# Tuning a nanobody against a viral thiol oxidase

The surface this nanobody covers is a patch of helices and an adjoining loop, where aromatic and aliphatic side chains mingle with polar and charged ones. It belongs to a thiol oxidase from a viral metagenome, and the sequence may represent a single domain.

Target: MPCACKHNEPEYPVTDNWGPSLWKILHALAEKGGKVVIPSFRDDEKRQWILLIEIMPKMIPCENCREHALQWILRHPIKAIKDIGPNEMYEWITTWVYEFHEDVNRRTGKPSFDKALLSQVYGQVDINTVYKEMKPFIETAIRLSGITLFPWQKWTNYLRMLSSLYGL

Starting nanobody: QVKLEESGGGLVQAGGSLRLSCAASGRTDILFLMGWFRQTPGKERELVAAITLGNGNTHYADSVKGRFTISRDNAKSTVYLQMNSLKPEDTAVYYCAAFDLGREQWYWGPGTQVTVSS

The predicted pose of the binder on its target:
Amino acid sequence: MPCACKHNEPEYPVTDNWGPSLWKILHALAEKGGKVVIPSFRDDEKRQWILLIEIMPKMIPCENCREHALQWILRHPIKAIKDIGPNEMYEWITTWVYEFHEDVNRRTGKPSFDKALLSQVYGQVDINTVYKEMKPFIETAIRLSGITLFPWQKWTNYLRMLSSLYGL
Amino acid sequence: QVKLEESGGGLVQAGGSLRLSCAASGRTDILFLMGWFRQTPGKERELVAAITLGNGNTHYADSVKGRFTISRDNAKSTVYLQMNSLKPEDTAVYYCAAFDLGREQWYWGPGTQVTVSS
């Protein structure tokens, strides 16, 4: 949703500037779920997903989008991932991200995405390239005081750590 | 800004074959994936087949595996659905669809009727 708050500046990012990139990153990471490069990384995988998802709303430039994400996470706690066995990780995390995205699509009047296409669409996404596309929009929102720097730094660090567990 | 046009639908007897074509025009350089969905009255659209335009990877619904083949001609911005061993259950309106991954946006054709008589 466009930010309807105090941001009248024409350069303040609208949701279409960063939203597609954020979804691409989340879905691409979820496609790696359970596919850590070393089996001993499985506890770290879950921890980094929890950290990444719980900080994510604080780096969202749009207040309405931030509130929606907070409410979704409250009702669908990412911490439930702790109870998932390693053979269930892929299906669990791809489903969690998919259902979140579908809820946003429904609220914004966008068509439903067929879950069967997730792997084909997102399995080859280059997360680093997409991050670089999103970064200047988030940084503009920080410069214009729509969000603060610390949550963006934390999210970036958690993204980097989680990606490394998948060899990315 | 992308326009899709299907062709090749029609009436065919069970056991027969039909080939659908979907030509994309406009900003076709932004398209990541194209495919076919079908819909019967009173039901939601269902995915039939999809192909990733860059690498040719395909996906098929279980109900059509082994009978239908999706292919692409990137030079013509066109995808094809070869439908063999058709069954009355394949009767539907077939819609071409294309996905712009960059914008997370679908484009749809107007649909073409396929009717398989017993």
């Amino acid at each position: 949703m466009p930010c309807a708050c105090k941001h009248n500046e024409p350069e303040y990012p609208v949701t279409d500037n960063w939203g597609p990139s954020l979804w691409k990153i989340l879905h691409a990471l979820a496609e790696k779920g359970g596919k850590v490069v070393i089996p001993s990384f499985r506890d770290d995988e879950k921890r980094q997903w929890i950290l990444l998802i719980e900080i994510m709303p604080k780096m969202i430039p749009c207040e309405n989008c931030r509130e929606h994400a907070l409410q979704w996470i409250l009702r669908h706690p990412i911490k439930a991932i702790k109870d998932i066995g390693p053979n269930e990780m892929y299906e669990w995390i791809t489903t969690w991200v998919y259902e979140f995205h579908e809820d946003v699509n429904r609220r914004t009047g966008k068509p439903s995405f067929d879950k069967a296409l997730l792997s084909q669409v997102y399995g080859q996404v280059d997360i680093n390239t997409v991050y670089k596309e999103m970064k200047p929009f988030i940084e503009t929102a920080i410069r214009l005081s729509g969000i603060t720097l610390f949550p963006w730094q934390k999210w970036t660090n958690y993204l980097r750590m989680l990606s490394s567990l998948y060899g990315l | 800004q992308v326009k899709l046009e299907e062709s090749g639908g029609g009436l065919v007897q069970a056991g027969g074959s039909l080939r659908l074509s979907c030509a994309a025009s406009g900003r076709t350089d932004i398209l990541f994936l194209m495919g076919w969905f079908r819909q019967t009255p009173g039901k939601e659209r269902e995915l039939v087949a999809a192909i990733t335009l860059g690498n040719g990877n395909t996906h098929y619904a279980d109900s059509v595996k082994g009978r239908f083949t999706i292919s692409r001609d990137n030079a013509k911005s066109t995808v094809y659905l070869q439908m063999n061993s058709l069954k009355p259950e394949d009767t539907a309106v077939y819609y071409c669809a294309a996905f712009d991954l960059g914008r997370e946006q679908w484009y749809w054709g107007p649909g073409t009727q396929v009717t398989v008589s017993s």

Residues are numbered sequentially along each chain, not by an antibody scheme. All structures here are predictions, and every effect on binding is computed from them rather than measured. Each mutant is built on and compared with the template, the best design so far. Substitutions are always in the binder.

## H59S

H59, in CDR2, rests against the target's L117. With serine there, the nanobody is more likely to bind, by the model, and the mutant becomes the template. S59 hydrogen-bonds to the target's Q120, a polar contact that is probably worth more than the lost packing.

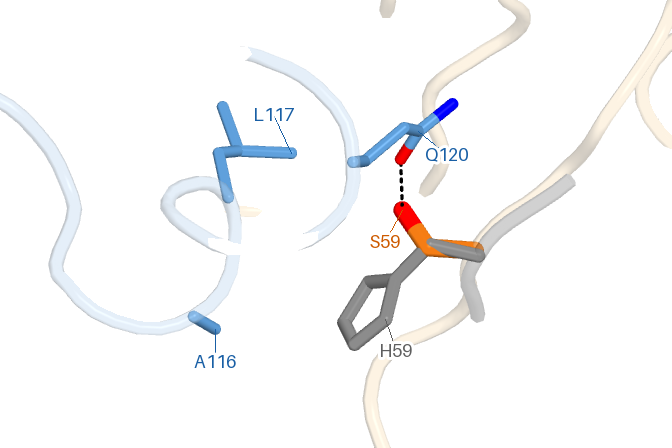
H59S near target A116, L117 and Q120, with the old side chain gray, the new one orange and target residues blue. In every panel, a dashed line is a polar contact in that particular model; the text follows the consensus of the predictions, so the two can differ.

## E104D

In CDR3, E104 touches the target's P20 and Y122 and hydrogen-bonds to the latter. Shortening it to aspartate comes out ahead in the prediction and is carried forward.

D104 keeps P20 but trades Y122 for a hydrogen bond to target H101, plus a salt bridge and a backbone hydrogen bond with target K110. The binder's L101 also gains contact with target V121. The shorter side chain seems to place its charge among better partners.

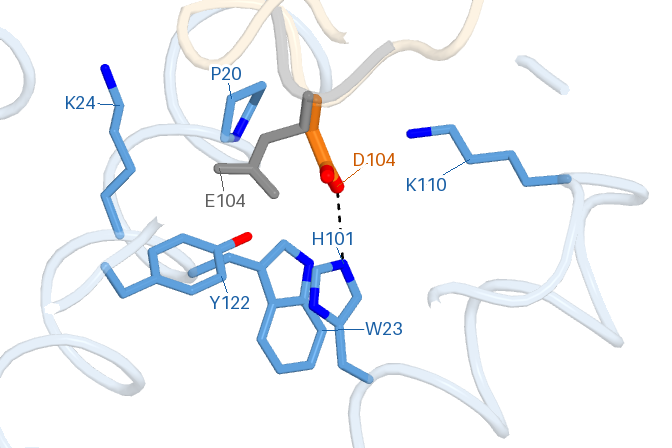
E104D among target P20, W23, K24, H101, K110 and Y122.

## G102N

G102 in CDR3 only grazes the target's P20 and K24 in this template. The model rates the asparagine mutant more likely to bind, so it takes over. N102 hydrogen-bonds to K24, plausibly because its amide offers the lysine an acceptor that glycine, with no side chain, lacks.

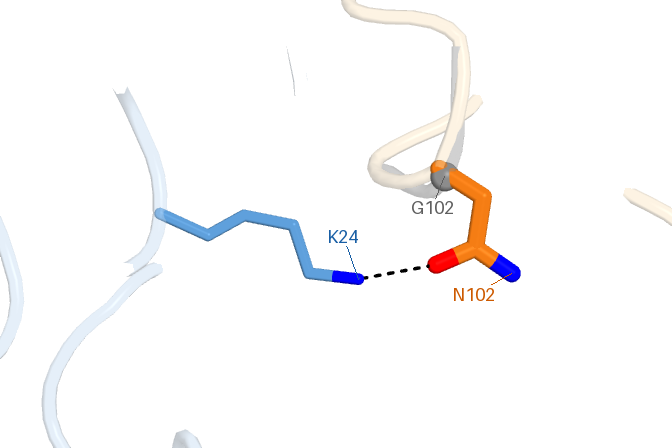
G102N beside target K24.

## T52Y

T52 in CDR2 hydrogen-bonds to the target's Q120. Tyrosine here falls far behind in the prediction and is dropped. The model cannot place this mutant on the target with confidence, so its contacts are unknown. A large ring may simply not fit where threonine does.

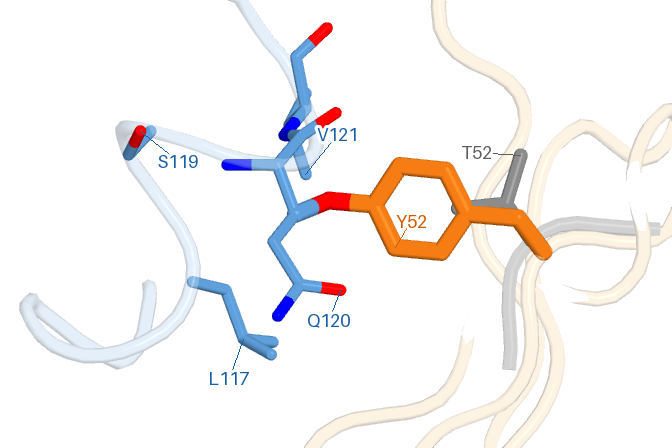
T52Y with target L117, S119, Q120 and V121.

## F32Y, R103K and D104E

F32 in CDR1 leans on target V121, R103 in CDR3 skims target P20 and K110, and D104 is anchored to target H101 and K110. The triple mutant is much less likely to bind, by the model, and the template stays.

Y32 keeps V121 and adds a hydrogen bond to its backbone, while K103 makes no lasting contact. E104 touches P20 and W23 and bonds to H101, but loses K110. That loss fits the earlier preference for aspartate, though the substitutions cannot be separated here.

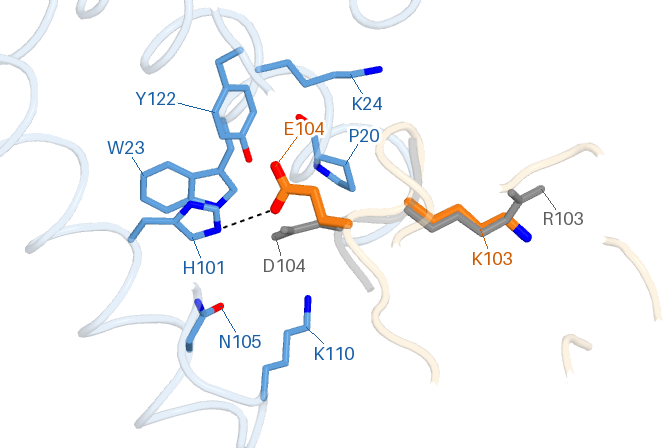
D104E and R103K near target P20, W23, K24, H101, N105, K110 and Y122.

## I51L

I51 in CDR2 has only a glancing contact with the target's Q120. Leucine leaves the prediction about level and is not adopted. It is just as peripheral, which probably explains why the two isomers score alike.

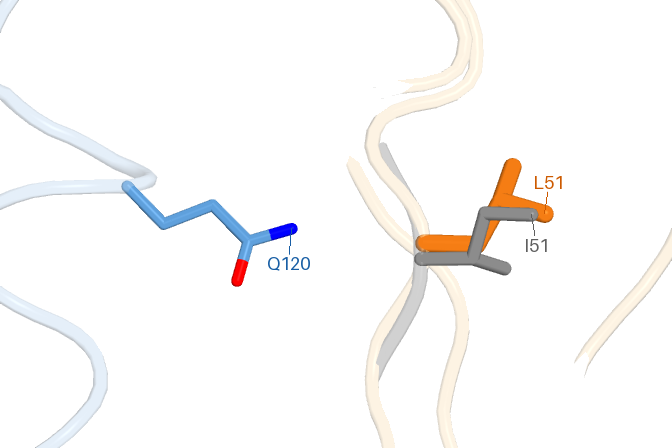
I51L near target Q120.

## N57A

N57 in CDR2 makes a backbone hydrogen bond with the target's Q120. Trimming it to alanine makes no real difference to the prediction, and the template keeps asparagine. The bond survives in A57, suggesting that it does not need the amide side chain.

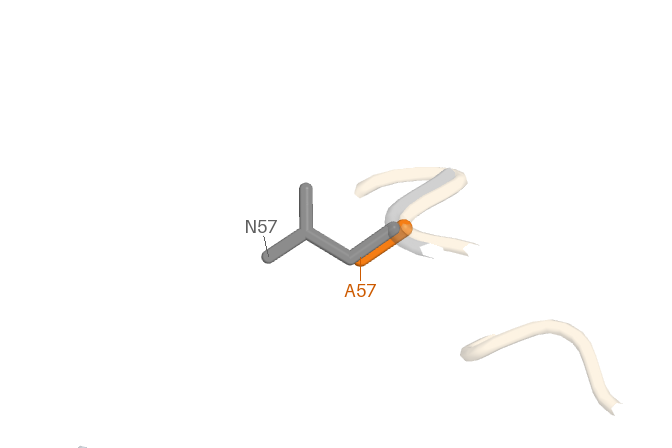
N57A, with no target residue close enough to be drawn.

## I51L, N102D and D104Q

I51 lies at the fringe of target Q120, N102 bonds to target K24, and D104 engages target P20, H101 and K110. Together these substitutions come out far behind in the prediction and are discarded.

L51 stays marginal and D102 forms a salt bridge with K24. Neutral Q104 keeps P20 but bonds to Y122 in place of H101 and K110. Since I51L alone changes little, the CDR3 pair is the likely cause, and the new salt bridge is not enough to rescue the mutant.

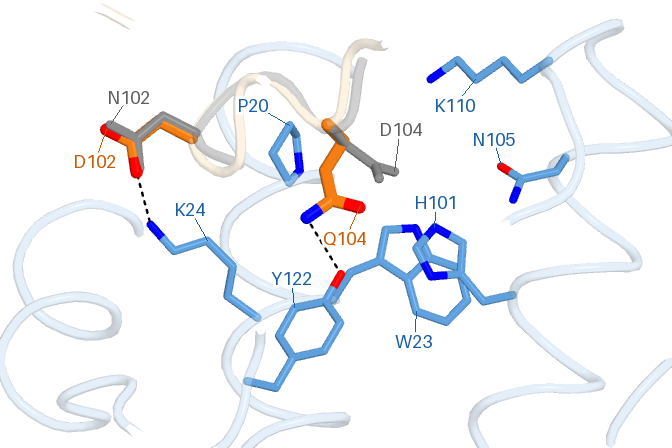
D104Q and N102D with target P20, W23, K24, H101, N105, K110 and Y122.

## W106V

W106 in CDR3 lies against the target's F113 and L117. By the model, valine makes binding far less likely, so tryptophan remains.

V106 touches target P111 instead, as does the binder's W108, and the binder's F37 meets target D114. These contacts apparently cannot replace a broad ring covering hydrophobic surface.

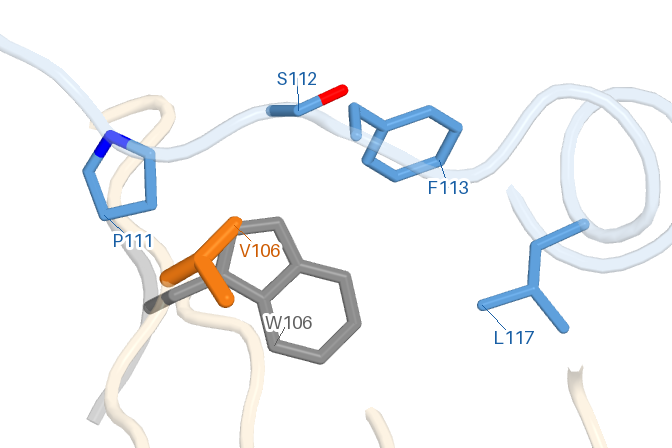
W106V beside target P111, S112, F113 and L117.

## N57R

Arginine replaces N57, which has the backbone hydrogen bond to target Q120. The prediction is essentially unchanged, and so is the template. R57 preserves the same bond. With asparagine, alanine and arginine all faring alike, the side chain seems to matter little.

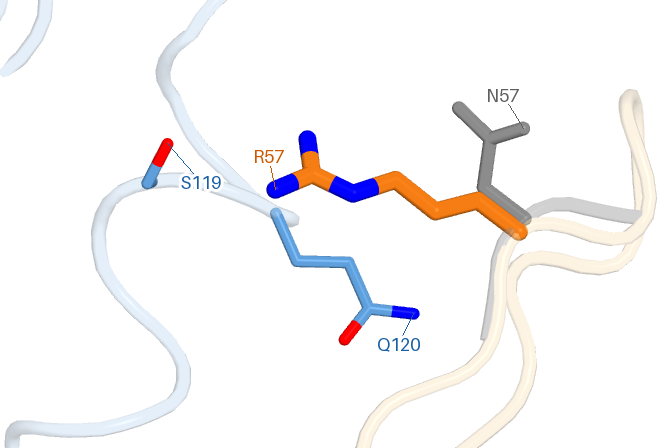
N57R near target S119 and Q120.

## F32Q

F32, which sits against target V121, becomes glutamine. This mutant is less likely to bind in the model and is set aside. Q32 finds no consistent partner, presumably because a flexible polar chain is a poor match for valine's methyl groups.

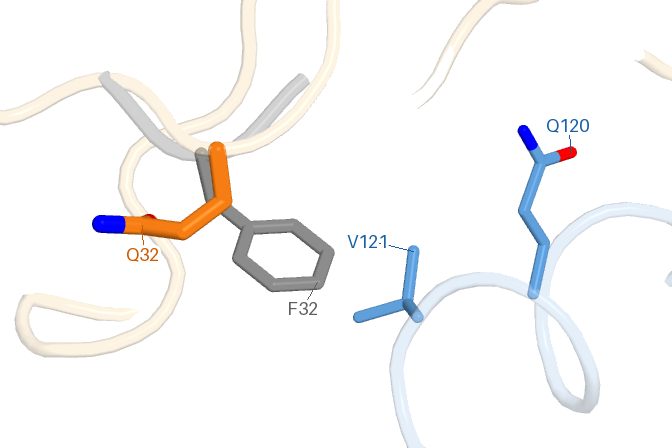
F32Q with target Q120 and V121.

## N102Q

N102 hydrogen-bonds to the target's K24. Lengthening it to glutamine comes out behind in the prediction, so asparagine stays. Q102 merely brushes target P20, K24 and E133. The amide is the same, but the extra methylene probably carries it out of bonding position.

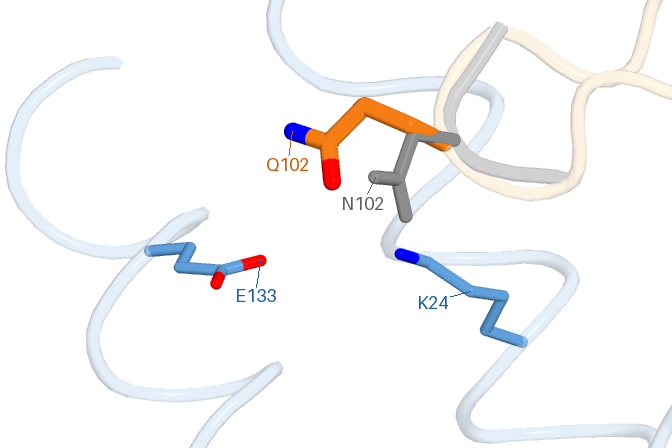
N102Q near target K24 and E133.

## N57A, T58A and R103G

In CDR2, N57 has its backbone bond to target Q120 and T58 skirts the same residue. R103 lightly touches target P20 and K110. The combination is more likely to bind, by the model, and becomes the template.

The contacts are essentially the same and do not explain the gain. N57A alone is neutral, which points to the other substitutions or to a joint effect. Glycine might help CDR3 bend, or remove a positive charge near K110, but neither idea is tested in isolation.

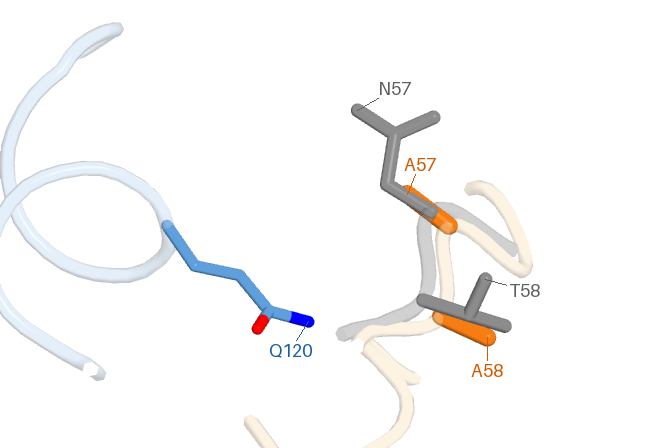
N57A and T58A beside target Q120.

## A58T, F99W and G103K

A58 is at the edge of target Q120, F99 in CDR3 nestles against target F113 and V121, and G103 grazes target P20 and K110. The prediction puts this mutant far behind, and none of its substitutions is kept.

W99 retains both partners, while T58 and K103 remain marginal. Elsewhere, the binder's L101 loses V121, and D104 loses its salt bridge and backbone bond with K110. The larger ring or the new lysine may displace CDR3, but no single substitution can be blamed.

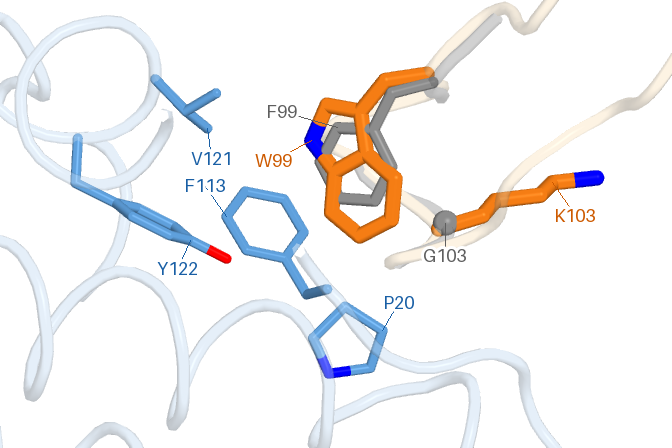
F99W and G103K with target P20, F113, V121 and Y122.

## D100E

D100 in CDR3 has no persistent contact with the target. Glutamate finishes about even in the prediction and is not carried forward. E100 also lacks a partner, and although the binder's L101 loses target V121, that appears to cost little.

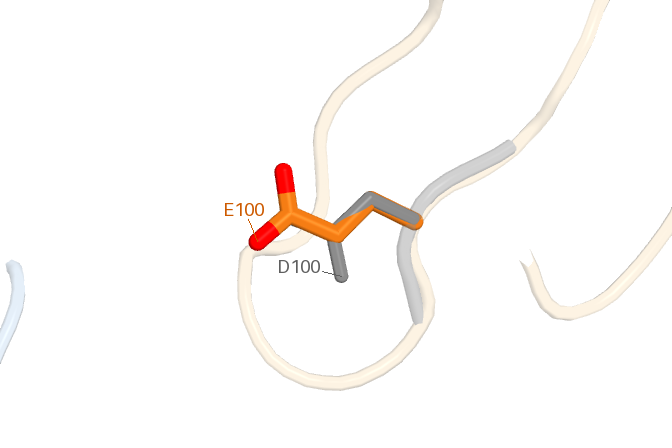
D100E, with no target residue near enough to be drawn.

## The resulting design

The best design carries N57A, T58A, H59S, G102N, R103G and E104D. It comes out far ahead of the starting nanobody in the prediction, with a confidently modelled interface.

Final nanobody: QVKLEESGGGLVQAGGSLRLSCAASGRTDILFLMGWFRQTPGKERELVAAITLGNGAASYADSVKGRFTISRDNAKSTVYLQMNSLKPEDTAVYYCAAFDLNGDQWYWGPGTQVTVSS

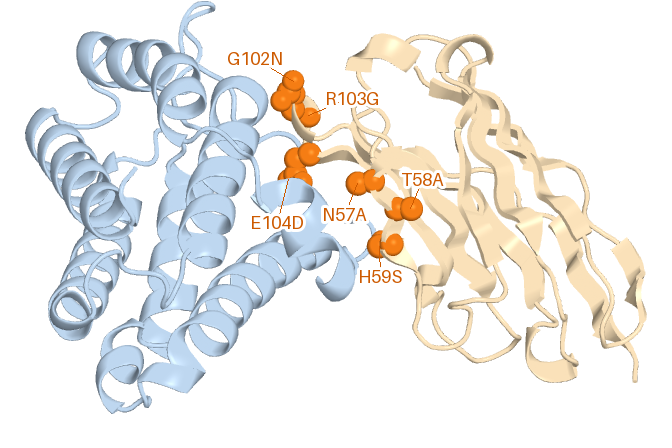
The whole final complex, with the target pale blue, the binder pale orange and side chains that differ from the start as orange spheres.

## What this target wants

The predictions favor large hydrophobic side chains over the target's F113, L117 and V121, supplied by the binder's F32, F99 and W106. Binder leucines 33, 47 and 101 add packing, though they are never varied.

Around this core, the model prefers short polar side chains. Binder T52 and S59 bond to target Q120, N102 to target K24, and D104 to target H101 and K110. Position 57 contributes a backbone bond and accepts varied side chains, while 51 and 100 tolerate the conservative swaps tried. A58 and G103 are favored as part of a combination.

The predictions argue against tyrosine at 52, glutamine at 32 or 102, valine at 106 and glutamate at 104. Every mutant that loses D104's hold on K110 comes out far behind, so that pairing looks worth protecting.